User: The target is a bacterial FeS cluster biogenesis domain-containing protein.

Target sequence: MNLFEITDEAKNQIEKLLKKNPGKYAVSLAVNGGGCAGFKYEWGFADTKESIAGGDHIEDWQTGRFVVDEVSMMYIAGTKIDFVEETFGSQFEISNPNSKASCGCGESFGV

Starting nanobody, numbered sequentially: QVQLVESGGGLVQAGGSLRLSCAASGSVSSNDPMGWYRQAPGKQRELVAAIRGEDNIAYADSVKGRFTISRDNAKNTVYLQMNSLKPGDTAVYYCNLNQVTRRGIESYWGQGTQVTVSS

Structure prediction before any mutation:
């Protein structure tokens, strides 16, 4: 199921994070209240395969794994997940390529 | 509180069409994501289509080009137009709405409507 875009740059960074944290099964993304759009993205890890619920969305490309919980998928669908390196730092960036309005309220995770 | 009322399911032959409707009552916003999940027997529930705001629309690859989600904000109703139906689309279809509150995300689900596609 391919409801969002995840760039090669983001996949590469997820792979690096998992290599640096070998006890973690996957990088996770969830949505919680807060932020300027009324919600915010929260990055983390899933510790084990068993911690992933049956309705959760998982991307597994052999060298990396990325998980989004079922409820958070409604906020991730239609977005592009990128990893951006700039002069002032590097971060995951989540954007809606079709939206005319954007808050840009992502967290700096894994830099 | 939000309540969701689904309609439009049924039995249809392969290649046919159905239109599902989901009317939301209560305090809702066009920025509250709404969408359709489906669950076939013995399978996990999967997101089929989602809409948030005016132009944040996404589809599962298995339904792209065949299904269209739309929203009537005046009626707080979301629709799923399902064309070129296949036996593999047979499932219970659930409407879902999510709201971010100070306590977290509140998720609301319809009762489900059966879609059966015969070969």
């Amino acid at each position: 199921m391919n409801l969002f875009e995840i760039t090669d740059e983001a996949k590469n960074q997820i792979e690096k994070l998992l290599k640096k944290n070998p006890g973690k099964y996957a990088v996770s993304l969830a949505v919680n209240g807060g932020g300027c759009a009324g919600f915010k993205y929260e990055w983390g890890f899933a510790d084990t395969k068993e911690s992933i619920a049956g309705g959760d969305h998982i991307e597994d490309w052999q060298t990396g794994r990325f998980v989004v919980d079922e409820v958070s998928m409604m906020y991730i669908a239609g977005t592009k997940i990128d990893f951006v390196e700039e002069t002032f730092g590097s971060q995951f960036e989540i954007s809606n390529p079709n939206s005319k309005a954007s808050c840009g309220c992502g967290e700096s995770f894994g830099v | 509180q939000v309540q969701l009322v689904e309609s439009g399911g049924g039995l249809v032959q392969a290649g046919g069409s159905l239109r599902l409707s989901c009317a939301a009552s209560g305090s809702v916003s066009s920025n509250d994501p709404m969408g359709w999940y489906r669950q076939a027997p013995g399978k996990q529930r999967e997101l089929v289509a989602a809409i948030r705001g005016e132009d944040n629309i996404a589809y599962a690859d298995s339904v792209k080009g065949r299904f269209t989600i739309s929203r009537d904000n005046a009626k707080n109703t979301v629709y799923l137009q399902m064309n070129s139906l296949k036996p593999g689309d047979t499932a219970v279809y659930y409407c879902n709405l999510n709201q971010v509150t100070r306590r977290g995300i509140e998720s609301y689900w319809g009762q489900g409507t059966q879609v059966t596609v015969s070969s």

Reply: Every structure and effect described here comes from computational prediction, not measurement.

User: What does T101→R in the binder's CDR3 do?

Reply: Predicted affinity rises, and this design becomes the template, the best so far, on which further edits are made. Threonine and arginine both merely graze target G33, so the contacts do not explain the gain.

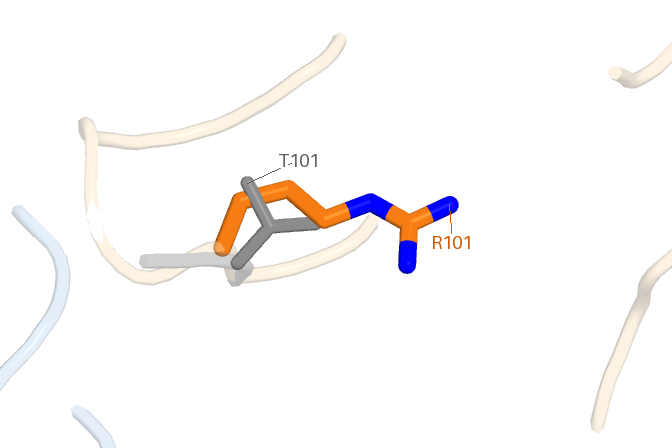
Close-up of T101→R, with the old side chain gray and the new one orange; target residues, blue in close-ups, are too distant to appear here. Here and below, any dashes link polar atoms that lie close in one sampled model; the text counts only contacts that most of the models share.

User: What about N98→K/V100→L/R101→T?

Reply: Predicted affinity falls, so the template stays. In CDR3, K98 adds target V71 and M74 to the asparagine's Y75 contact. L100 keeps target F39, reaches N32 and G33, and trades packing on Y75 for a backbone hydrogen bond, while T101 has no stable partner. Framework Y37 loses target E70 and L47 loses target M73, which may outweigh the loop's gains.

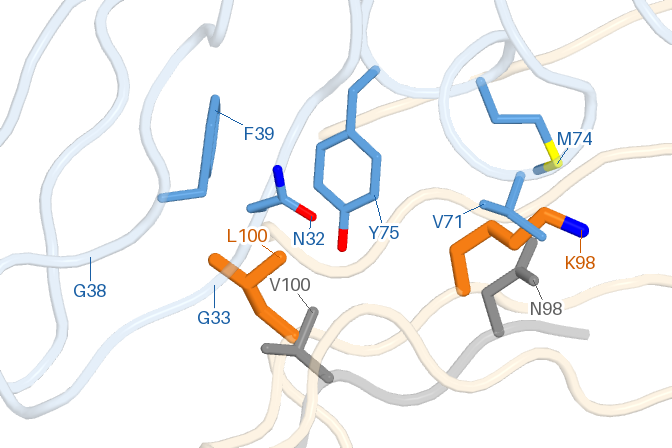
V100→L and N98→K with target G33, F39, V71, M74 and Y75.

User: How does Y59→M/N96→Y/R101→M fare?

Reply: Predicted affinity falls sharply, and the edits are dropped. The original residues lightly touch target L3, M74 and G33, respectively. The variant cannot be placed reliably on the target, so no contacts are available to explain the loss.

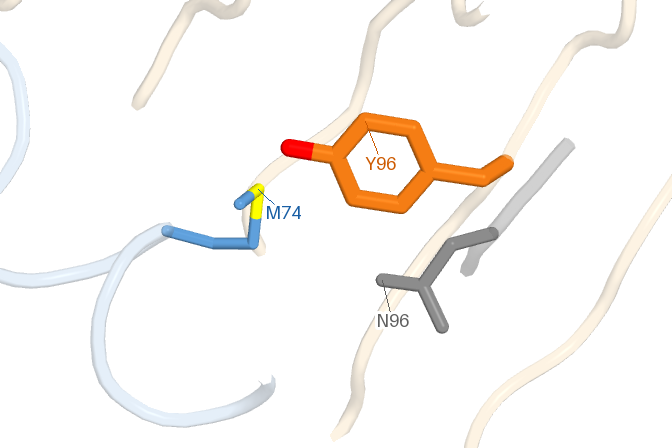
Binder N96→Y beside target M74.

User: And P33→Y/Y59→L/I105→L?

Reply: This step brings a large fall in predicted affinity and is discarded. In CDR1, Y33 lies against target M74 and Y75 as proline does; L59 still skims target L3, and L105 adds target V71. Binder R52 gains target F39, but binder A60 and N98 lose target M1 and Y75. The bulky tyrosine may shift the fit, though no edit can be singled out.

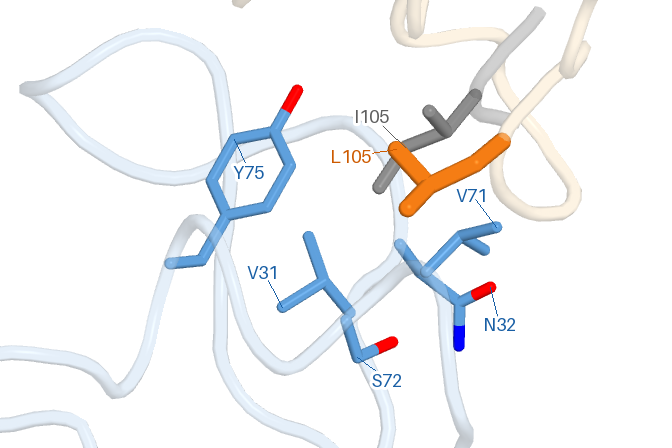
I105→L with target V31, V71, S72 and Y75.

User: What happens with R52→S/D55→L/I57→T in CDR2?

Reply: Predicted affinity falls, leaving the template unchanged. R52 brushes target M74, Y75 and N96, and D55 brushes target N98, whereas neither replacement holds a steady contact. T57 stays at the edge of target N98. These light contacts, or the two charges removed, may matter.

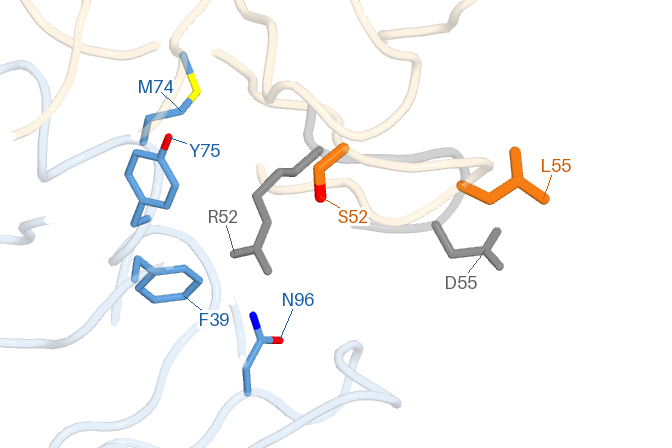
R52→S and D55→L with target F39, M74, Y75 and N96.

User: What comes of I57→Y/N96→Y/I105→W?

Reply: The result is a fall in predicted affinity, so none is kept. Y57 and Y96 turn glancing contacts with target N98 and M74 into packing, and binder R52 and D55 gain hydrogen bonds. However, W105 exchanges target V31 and Y75 for V71, and binder Y37 and L47 lose target E70 and M73. The larger rings may gain local contact at the framework's expense.

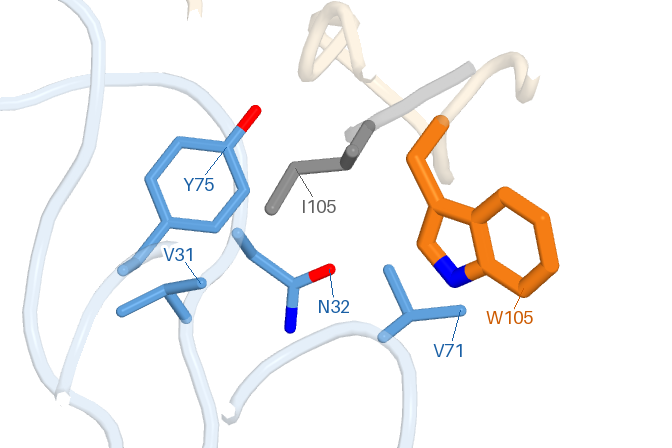
I105→W with target V31, N32, V71 and Y75.

User: What does S107→N do alone?

Reply: Predicted affinity falls, and serine stays. Both side chains rest against target V71, so the contacts show no cause. Perhaps the larger polar amide sits less comfortably beside this hydrophobic helix residue.

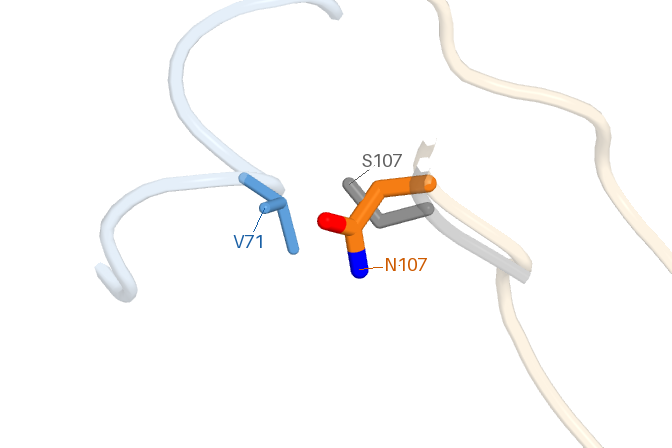
S107→N beside target V71.

User: How about R52→I/N98→K/V100→L?

Reply: Predicted affinity falls, and the template holds. I52 only skims target M74 and A77, and L100 swaps target Y75 for G33. K98 packs more widely and forms a salt bridge with target E70, but binder R45 loses its own, and Y37's hydrogen bond moves off the E70 backbone to its side chain. The lysine seems to replace an existing charge pair without adding one.

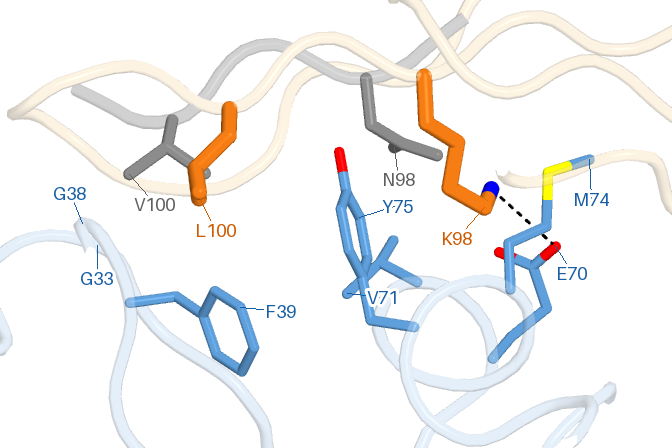
V100→L and N98→K with target F39, E70, V71, M74 and Y75.

User: And I105→L by itself?

Reply: Predicted affinity is about level, so isoleucine remains. Leucine keeps target Y75, trades V31 for V71 and adds a backbone hydrogen bond to target N32. The two similarly sized hydrophobic residues appear roughly interchangeable here.

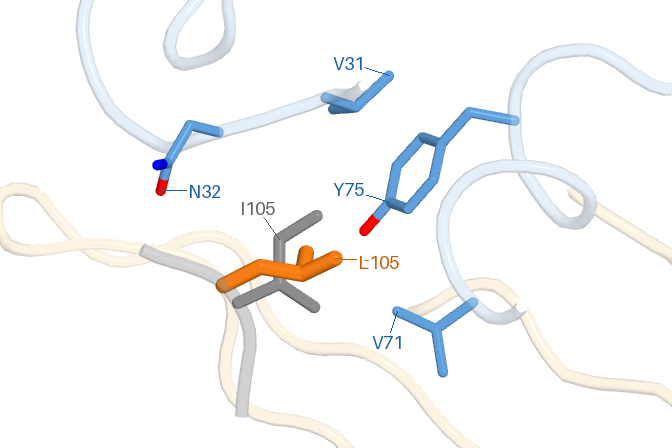
I105→L with target V31, N32, V71 and Y75.

User: What is the effect of binder N98→G?

Reply: Predicted affinity rises, and the edit joins R101 in the template. Asparagine packs against target Y75, whereas glycine only grazes M74 and Y75. Binder R52 now lies against Y75 and hydrogen-bonds to its backbone, while I105 gains target S72. Removing the side chain may give neighbouring residues room or flexibility to settle around the target helix.

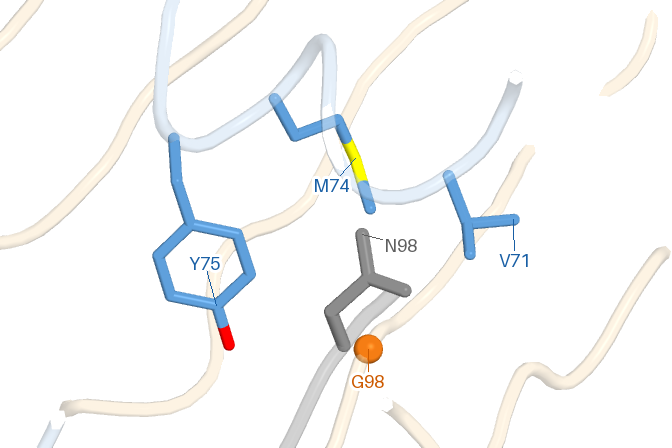
Binder N98→G with target V71, M74 and Y75.

User: What follows from D32→N/V100→E/R103→K?

Reply: A rise in predicted affinity makes this the new template. E100 retains valine's packing on target G33 and Y75 and adds a hydrogen bond to Y75, whose hydroxyl suits a carboxylate. Binder position 32 still has no steady contact, and 103 still brushes target N32. Binder R52 loses its bond to the Y75 backbone, and I105 leaves target S72. The glutamate's bond is a plausible cause, but this step does not isolate it.

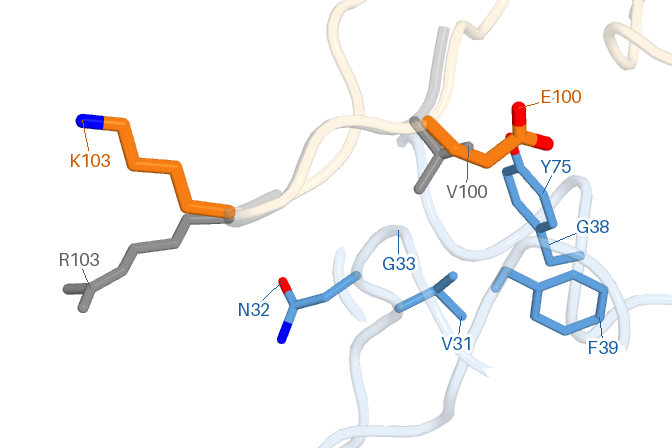
V100→E and R103→K with target N32, G33, F39 and Y75.

User: What does I105→V change?

Reply: Predicted affinity hardly moves, and the template keeps I105. Valine meets the same target residues, V31, V71 and Y75, suggesting that this hydrophobic patch does not need isoleucine's extra carbon.

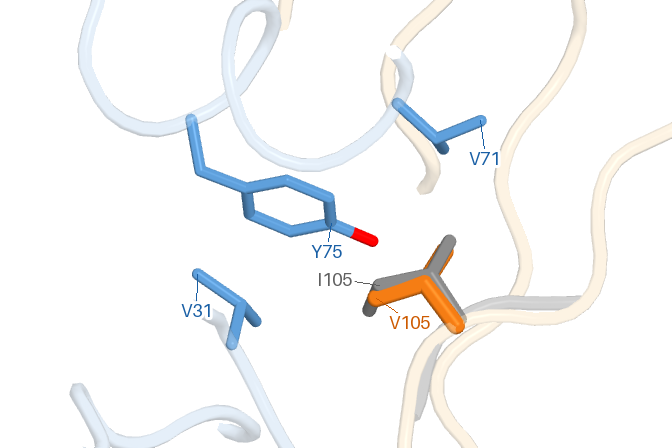
I105→V with target V31, V71 and Y75.

User: How does R52→T/E100→W/G104→S turn out?

Reply: Predicted affinity falls steeply, and all three are set aside. T52 gives up arginine's packing on target F39 and Y75. W100 meets target G33 and G38 but loses Y75, including the hydrogen bond. S104 lacks glycine's backbone bond to target N32, and the backbone bond between binder R101 and target G33 also disappears. The damage probably involves both CDR2 and CDR3.

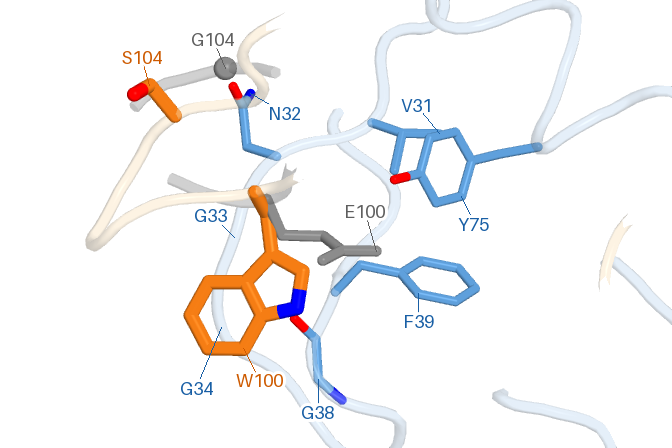
E100→W and G104→S with target N32, G33, G38, F39 and Y75.

User: And Y59→L/I105→L/S107→A?

Reply: Predicted affinity falls a long way, so the template stands. The contacts hardly explain it: position 59 stays marginal, near target L3; L105 keeps isoleucine's partners and adds target S72; and A107 still meets target V71. Since I105→L alone is neutral on an earlier template, suspicion leans toward the other two edits.

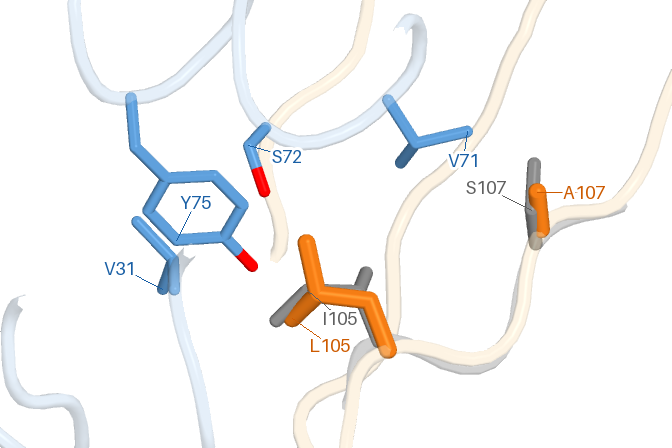
I105→L and S107→A with target V31, V71, S72 and Y75.

User: What about R52→I on its own?

Reply: There is a large fall in predicted affinity, and arginine is retained. Isoleucine keeps target Y75 but exchanges F39 for M74. Although binder E100 gains target G38, binder P33, A60 and I105 lose target M74, L3 and V71, respectively. Arginine's reach and flat, charged tip probably suit the aromatic pair F39 and Y75 better than a short, branched side chain does.

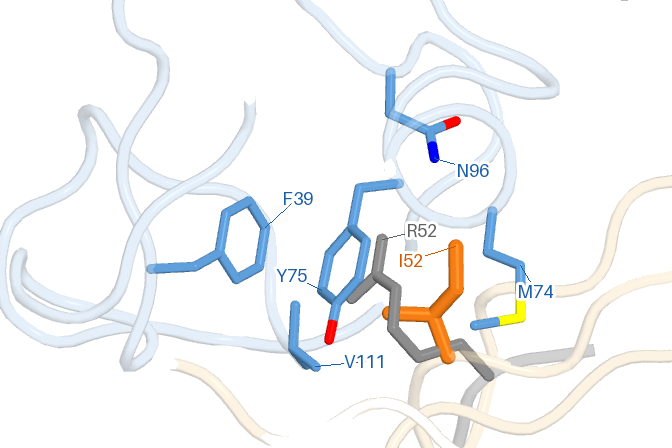
R52→I with target F39, M74, Y75, N96 and V111.

User: What does R52→I/G98→L/R101→T do?

Reply: Predicted affinity falls heavily, and the edits are not carried forward. I52 again loses target F39, and T101 loses the backbone bond to target G33. L98 presses on target V71, M74 and Y75, where glycine makes little contact, while binder E100 loses its hydrogen bond to Y75. Leucine may crowd the site, though R52→I alone already gives a large fall.

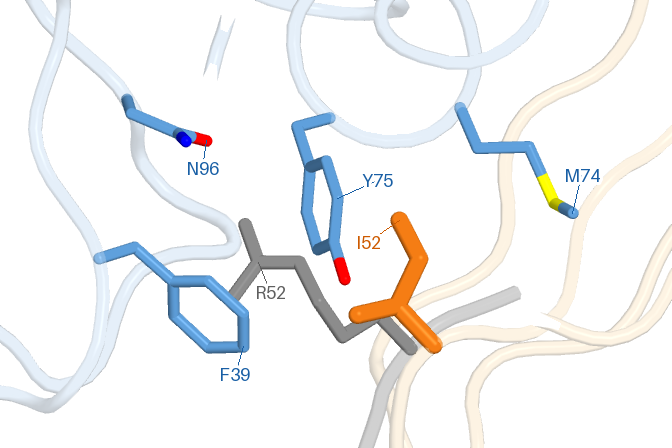
R52→I with target F39, M74, Y75 and N96.

User: Which design is best overall, and what does this target want from a binder?

Reply: The best carries D32→N/N98→G/V100→E/T101→R/R103→K. Its predicted affinity is far above that of the start, and its modelled interface is moderately confident.

Final sequence: QVQLVESGGGLVQAGGSLRLSCAASGSVSSNNPMGWYRQAPGKQRELVAAIRGEDNIAYADSVKGRFTISRDNAKNTVYLQMNSLKPGDTAVYYCNLGQERRKGIESYWGQGTQVTVSS

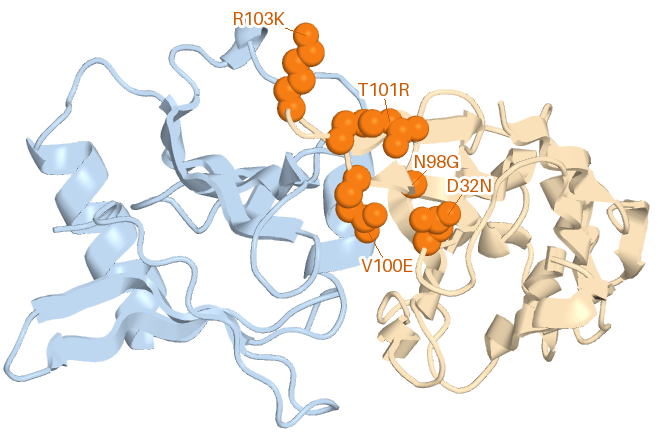
The whole final complex, with the target pale blue, the binder pale orange and the side chains that differ from the start as orange spheres.

The predictions favor a binder that surrounds the target helix running from E70 to Y75. Framework Y37, R45 and W109 hold target E70 through a hydrogen bond, a salt bridge and packing, while binder P33, L47 and A50 give target M74 a nonpolar surface.

In the binder's loops, they favor arginine at 52 against target F39 and Y75, glycine at 98, arginine at 101, and serine over asparagine at 107, each supported by a single edit. Position 105 accepts isoleucine, leucine or valine. Glutamate at 100 and glycine at 104 supply hydrogen bonds to target Y75 and N32, though their support comes only from combined edits.

The predictions argue against shortening R52 and, less certainly, against replacing Y59 or putting bulky residues at binder positions 96, 98 and 100. Extra contacts alone are a poor guide: the steps that add them while loosening the framework's hold on target E70 lower predicted affinity.